Minibinder variants against an HTH hxlR-type protein

The target is an HTH hxlR-type domain-containing protein from Actinomycetes.

Target sequence: MTDAGEATDMPSDGVLADCRARLAFDLLGNTWNPVVLWALRHRPSRPGELRVRIGGISPKVLTETLRRLEFNGLVARRAYGGSPPRVDYELTALGRTLLPRIEAFGAWAHAHGDEVMAAQENACAATPSTAAPPSPRPPGSSA

Starting binder sequence: SNIRRLKRFKRMAETLGLSKEQLKKLRTFAAGLFIHGLRTGKEDADEVRKNFNETHKAVEKAIAKA

Co-folded model of the target and the binder:
Amino acid sequence: MTDAGEATDMPSDGVLADCRARLAFDLLGNTWNPVVLWALRHRPSRPGELRVRIGGISPKVLTETLRRLEFNGLVARRAYGGSPPRVDYELTALGRTLLPRIEAFGAWAHAHGDEVMAAQENACAATPSTAAPPSPRPPGSSA
Amino acid sequence: SNIRRLKRFKRMAETLGLSKEQLKKLRTFAAGLFIHGLRTGKEDADEVRKNFNETHKAVEKAIAKA
Repeated sequence: MTDAGEATDMPSDGVLADCRARLAFDLLGNTWNPVVLWALRHRPSRPGELRVRIGGISPKVLTETLRRLEFNGLVARRAYGGSPPRVDYELTALGRTLLPRIEAFGAWAHAHGDEVMAAQENACAATPSTAAPPSPRPPGSSA
Repeated sequence: SNIRRLKRFKRMAETLGLSKEQLKKLRTFAAGLFIHGLRTGKEDADEVRKNFNETHKAVEKAIAKA
């Protein structure tokens, strides 16, 4: 997650920034990561229960998402013996620390959704709707 | 409302020629609206889930075409 493009002569080995903030951005860069984490907030759950609770996620994508979350230490997998085997997933302590951040992201998306839609429409100026020009300067300083 | 914003995102994904990068951003924002909608409980949870899933599906289809 360091400078991969052309950076100046400043390689990543001298980075002053905390790489933990970059982990949070990587988490949010995958749509299902925050959704699956949020869906696990109440109790350990089987993948079938998660698919119903979330809706629309394929079994393959859910498995891949859970595997990545487990790799990052955010969920724990509990396998039960037997035939067929049963598997539950639950949040780790680390995963639980992310819930407030996921909530903050959701609140931000809600508060700025109209600005995001306007920016996308402006970038795609091929839209033939020209009834009234939108406000051209979103107030980026309102944070 | 998050449901109306999700529906608008779905239409944008279906009708605008958005780039793959733009569609990935829209996908991420839709997940945020979904989480927020479920957290606040101001809108019916089944409708929030349905609209998120429809929007996500439309966005994924558009990404595959892009």

All structures and binding effects described here are computed predictions, with no experimental test behind them.

What happens with R49L, which replaces an arginine in binder helix 3 that rests against target I54? The mutation is predicted to impair binding severely. The binder can no longer be placed reliably, so there are no new contacts to interpret, though the position may need a polar side chain.

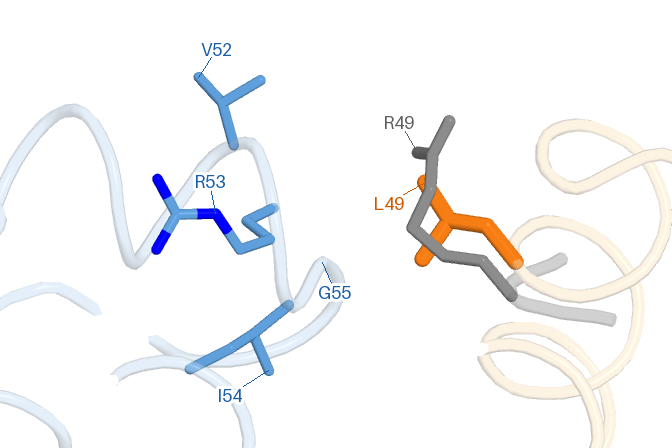
R49L near target V52, R53, I54 and G55, with the old side chain gray, the new one orange and target residues blue. Only one of the repeated predictions is pictured each time, with dashes for its possible hydrogen bonds; some don't hold up in repeat predictions, and the text doesn't count them.

Does L16M matter, in a binder loop where leucine only grazes target C124? Predicted binding is about the same, and the starting design remains the incumbent. Methionine lies against target E121, apparently to little effect.

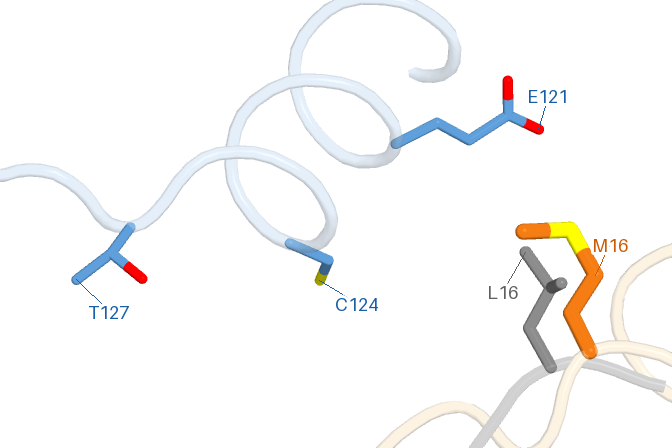
L16M with target E121, C124 and T127.

How does F29I fare in binder helix 2, where phenylalanine meets target W108 and V116? It is predicted to improve binding greatly, and this design becomes the incumbent. Isoleucine keeps target V116 and exchanges W108 for A109. A smaller hydrophobic side chain may let the two helices fit together more comfortably.

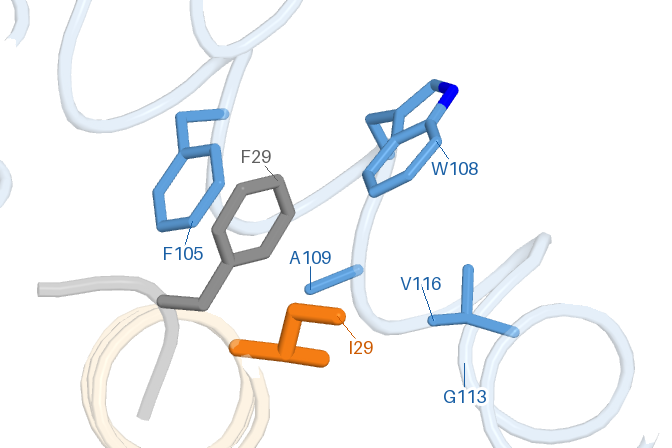
F29I among target F105, W108, A109, G113 and V116.

What about R5Q in binder helix 1, where arginine hydrogen-bonds to target H110 and forms a salt bridge with D114? The mutation is predicted to improve binding and is carried forward. Glutamine gives up the salt bridge but still bonds to the side chain and backbone of target H110, and it touches M117. A shorter, neutral amide seems to fit this space better.

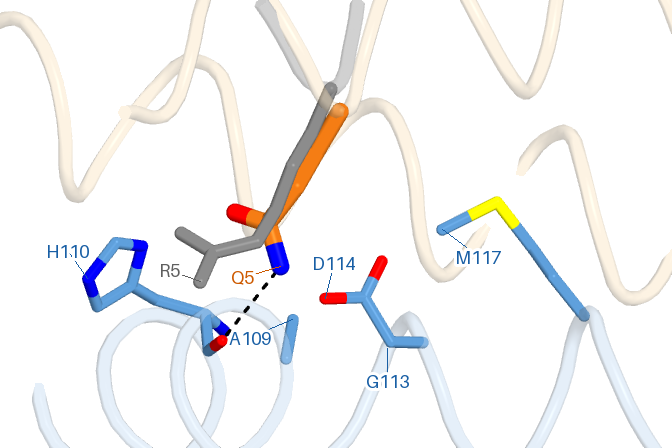
R5Q beside target H110, D114 and M117.

Can R49F put a ring in place of the arginine that contacts target I54 and hydrogen-bonds to the R53 backbone? Binding is predicted to be greatly impaired. As with leucine, no dependable model of the complex emerges. Neither side chain can make that hydrogen bond, which may be part of the cause.

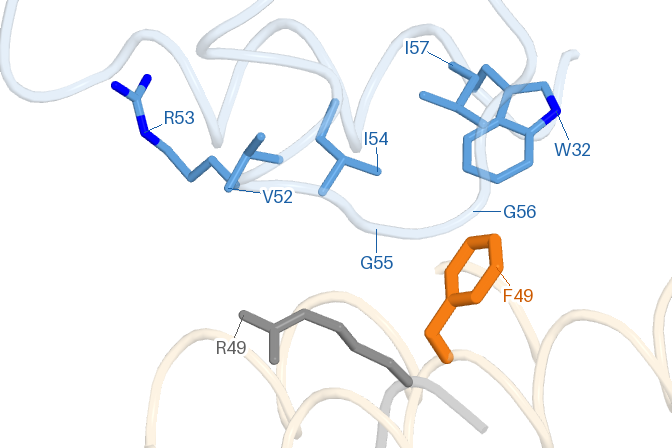
R49F with target W32 and the stretch from V52 to I57.

What does F52I do in binder helix 3, where the ring sits against target T31 and W32? It is predicted to impair binding sharply. Isoleucine merely brushes target W32, I54 and G56, and binder F34 loses contact with target I54. The tryptophan probably needs a broad aromatic partner.

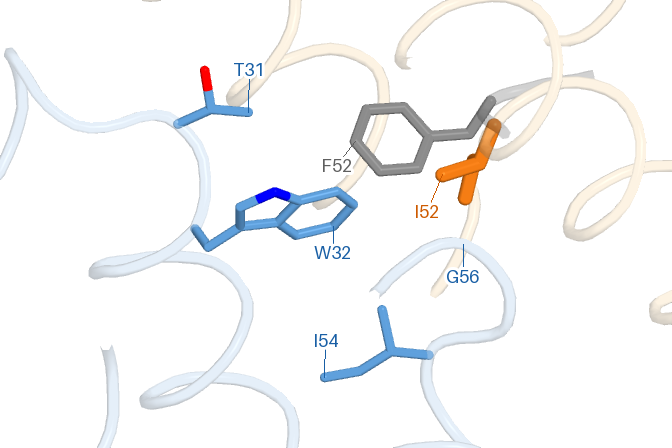
F52I near target T31, W32, I54 and G56.

How does the same exchange play out as F9I, in binder helix 1 against target M117? A large improvement in binding is predicted, making this the incumbent. Isoleucine still touches target M117, while binder Q5, M12 and Q22 gain contacts with target D114, E121 and Q120, respectively. A few other contacts lapse, but the reduced bulk may let the binder settle better overall.

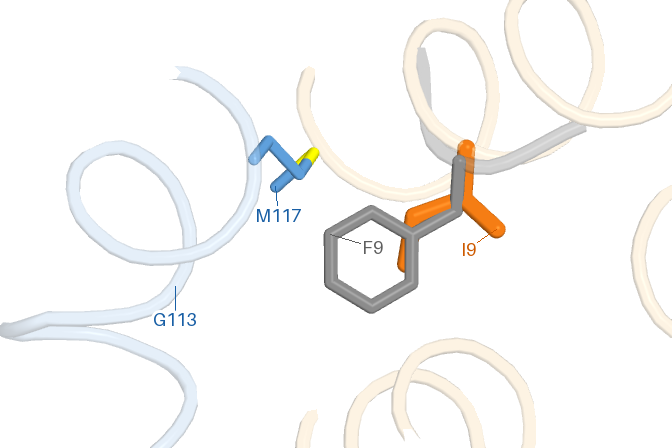
F9I with target G113 and M117.

What follows from L33K, which places a charge in binder helix 2 where leucine covers target A109 and H110? This design is predicted to impair binding heavily. Lysine gains a salt bridge to target D114 and a hydrogen bond to the A109 backbone, but binder Q5 loses its bonds to target H110. The new polar links probably cannot repay that loss and the removal of a hydrophobic side chain.

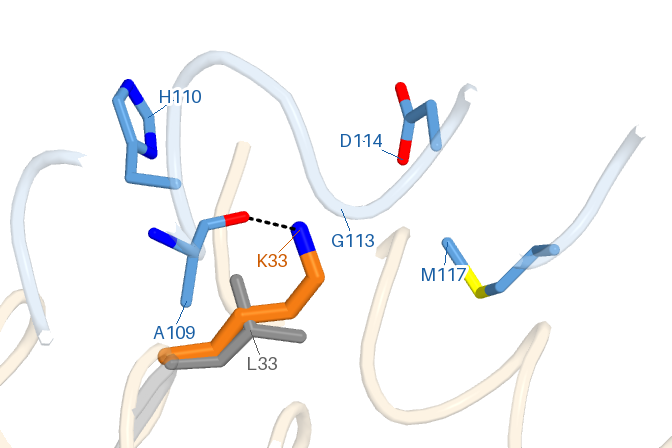
L33K near target A109, H110 and D114.

What is the effect of I35E, where the binder's isoleucine nestles among target P34, V35, W38 and I102? Predicted binding is far weaker. Glutamate retains only target W38 and I102, and burying a carboxylate in this nonpolar patch is likely to be costly.

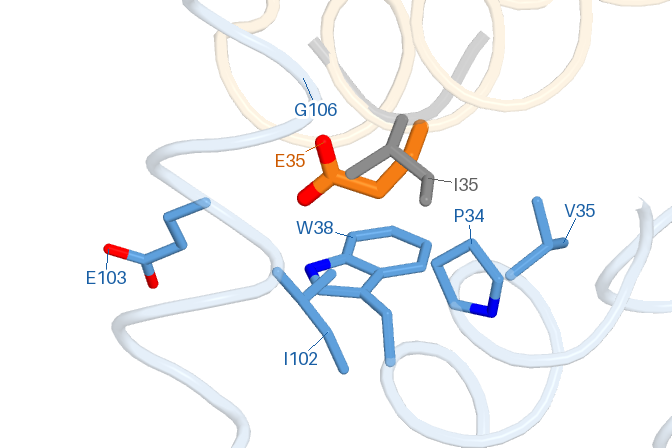
I35E among target P34, V35, W38 and I102.

Does K25H make a difference, given the binder lysine's faint contact with target Q120? Essentially no change in binding is predicted, so the incumbent stays. Histidine is just as peripheral, suggesting that neither side chain contributes much.

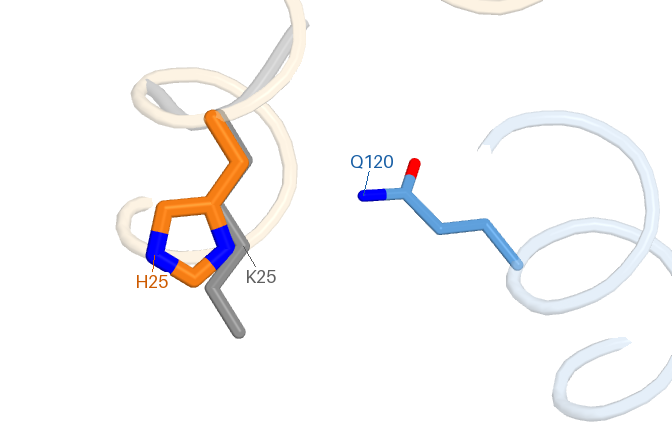
K25H beside target Q120.

How does the binder respond to F34E, at a helix 2 ring that leans on target V35 and I54? The mutation is predicted to impair binding. Glutamate scarcely reaches either residue, and its charge is presumably a poor match for their hydrocarbon side chains.

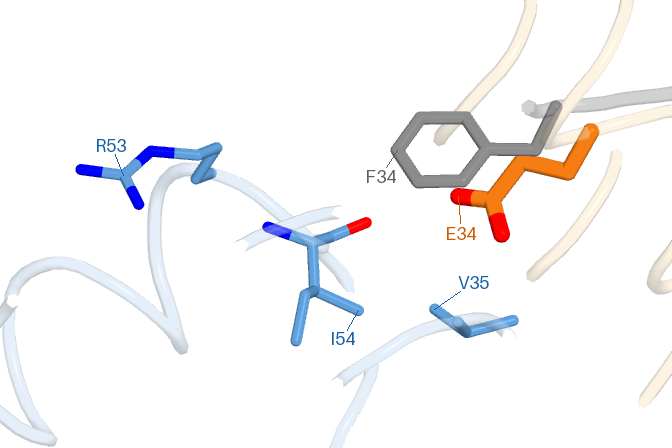
F34E with target V35, R53 and I54.

What if N2Q lengthens the binder amide that hydrogen-bonds to target H110? Modeled binding holds steady, and the mutation is not kept. Glutamine makes the same bond, so either length appears to serve.

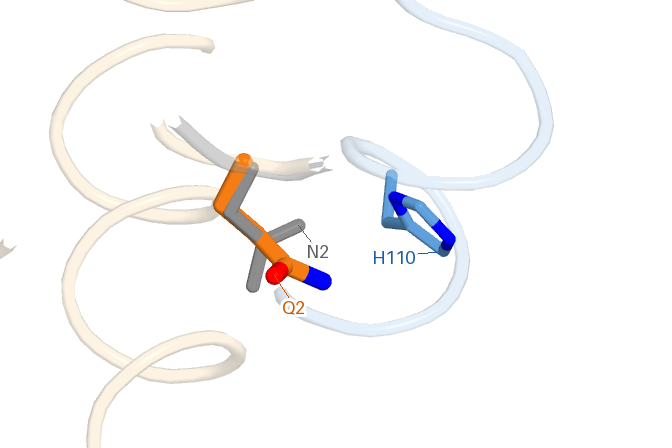
N2Q beside target H110.

What comes of reversing a charge with R49E, where the incumbent's arginine bonds to the backbone of target R53? It is predicted to impair binding. Glutamate touches target G55 but cannot donate the hydrogen bond. The penalty is milder than those for leucine and phenylalanine in earlier backgrounds, suggesting that polarity helps here and arginine helps most.

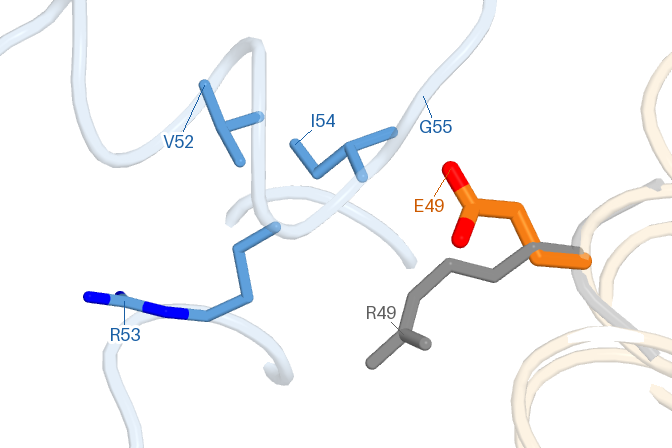
R49E near target V52, R53, I54 and G55.

Is there room for G32F in binder helix 2, where glycine hardly meets target F105, G106 and A109? Binding is predicted to stay about level, and glycine is retained. The ring contacts target P34, I102, F105 and G106, while binder T28 loses target F105 and binder Q5 loses target D114. The gains and losses may cancel.

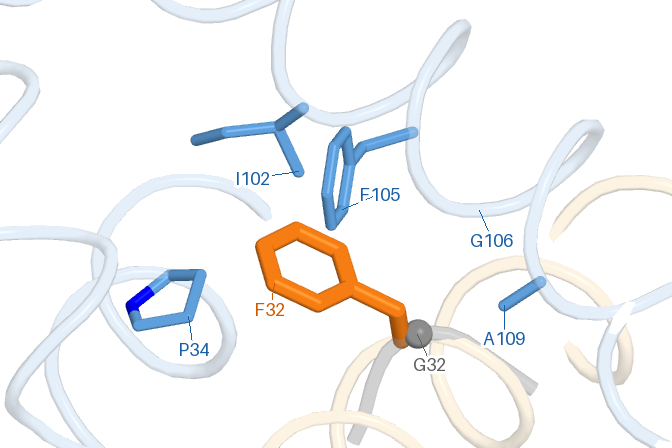
G32F among target P34, I102, F105, G106 and A109.

Does R27K alter anything where the binder's arginine lies along target T31? The prediction is for much the same binding, leaving the incumbent in place. Lysine preserves the contact, probably because it offers a similarly long, flexible chain.

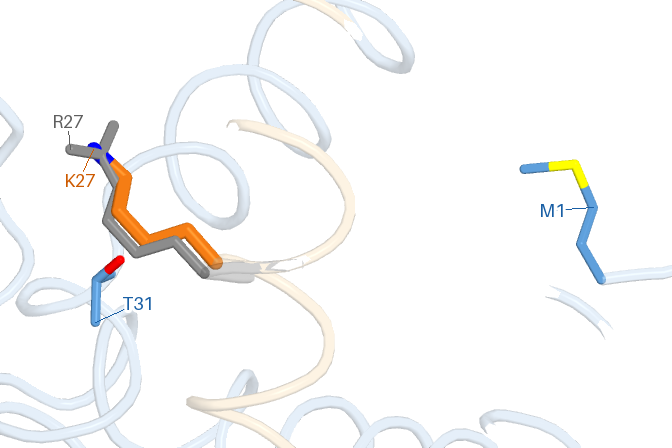
R27K with target M1 and T31.

What about N2S, which shortens the binder side chain bonded to target H110? No appreciable effect on binding is predicted, and asparagine stays. Serine makes only glancing contact with target H110, and binder Q5 also loses its bond to that side chain. These particular hydrogen bonds seem dispensable.

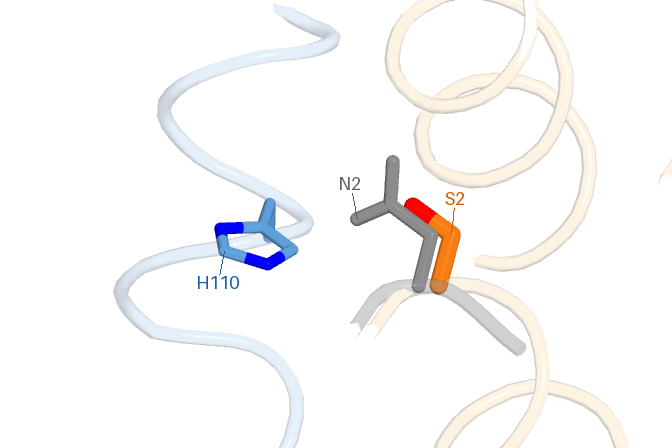
N2S beside target H110.

How does F34Q fare, with a neutral amide replacing the binder ring against target V35 and I54? Impaired binding is predicted. Glutamine hydrogen-bonds to the backbone of target I54, but the ring's packing is gone and binder L38 parts from target W38. Since glutamate also falls short, lost hydrophobic contact is a likelier cause than charge alone.

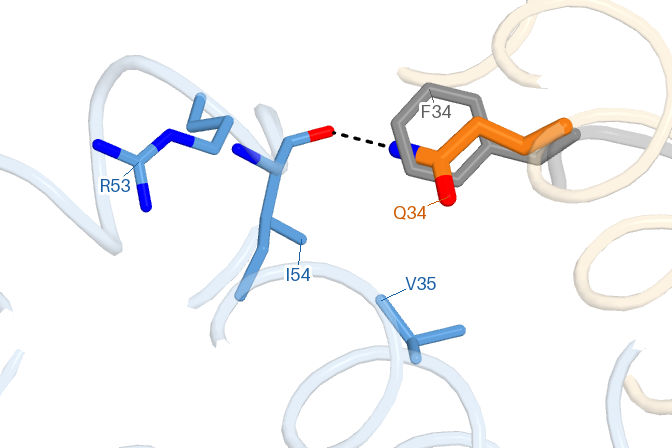
F34Q with target V35, R53 and I54.

What happens when L16N makes a binder loop residue polar, where leucine now just skims target E121? Predicted binding hardly moves, and the incumbent stands. Asparagine has no consistent target contact. Together with the methionine design, this suggests the position is marginal to the interface.

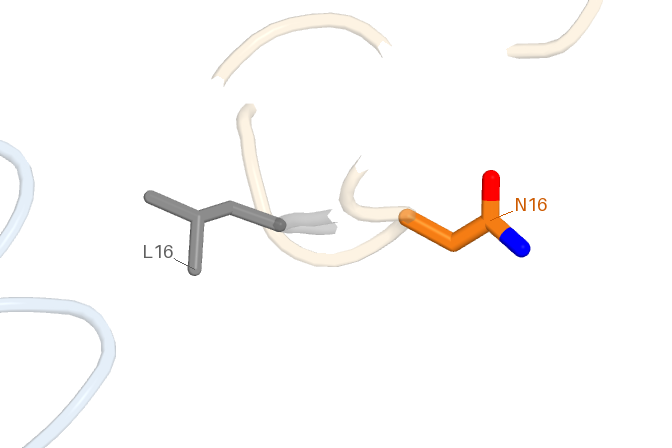
L16N with the old binder overlaid on the new pose and no target residue near enough to draw.

Does Q22R change matters in binder helix 2, where glutamine touches target Q120 and forms a backbone hydrogen bond with it? Binding is expected to be about equal, so glutamine remains. Arginine keeps both interactions, plausibly because a backbone bond depends little on the side chain.

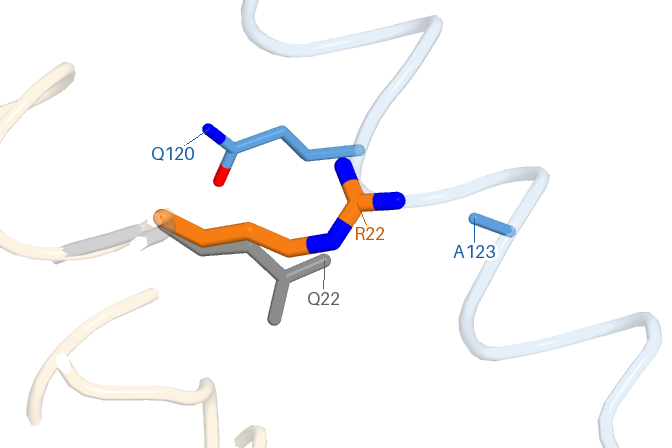
Q22R near target Q120 and A123.

The best design overall is R5Q/F9I/F29I, which is predicted to bind far better than the starting binder.

Its sequence: SNIRQLKRIKRMAETLGLSKEQLKKLRTIAAGLFIHGLRTGKEDADEVRKNFNETHKAVEKAIAKA

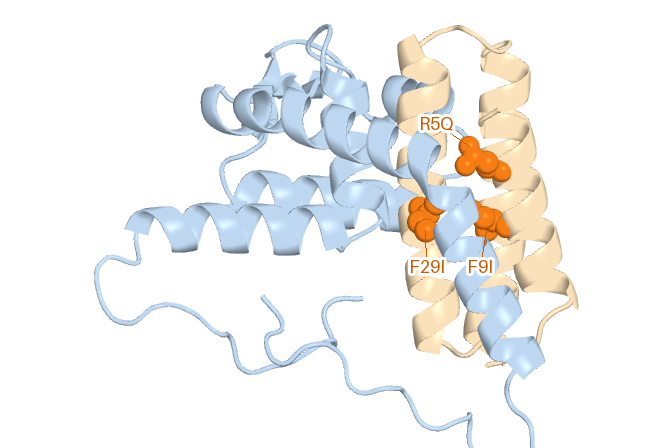
The whole R5Q/F9I/F29I complex, with the target pale blue, the binder pale orange and the mutated side chains as orange spheres.

What does this target want from a binder? The predictions favor a hydrophobic face on binder helix 2, with L33 against target A109 and H110, F34 against target V35 and I54, and I35 in the target patch of P34, V35, W38 and I102. Size must suit the site: isoleucine outperforms phenylalanine at binder positions 9 and 29, facing target M117 and V116, whereas position 52 prefers the ring against target W32. Among the polar residues tried, they favor glutamine at binder position 5, beside target H110 and M117, and arginine at 49, reaching the backbone of target R53.

Binder positions 2, 16, 22, 25, 27 and 32 tolerate the mutations tried without clear benefit. The predictions argue against lysine at 33, glutamate at 35, polar replacements at 34, and hydrophobic or acidic ones at 49. At 33 and 34, an added salt bridge or hydrogen bond does not appear to make up for the hydrophobic side chain it replaces.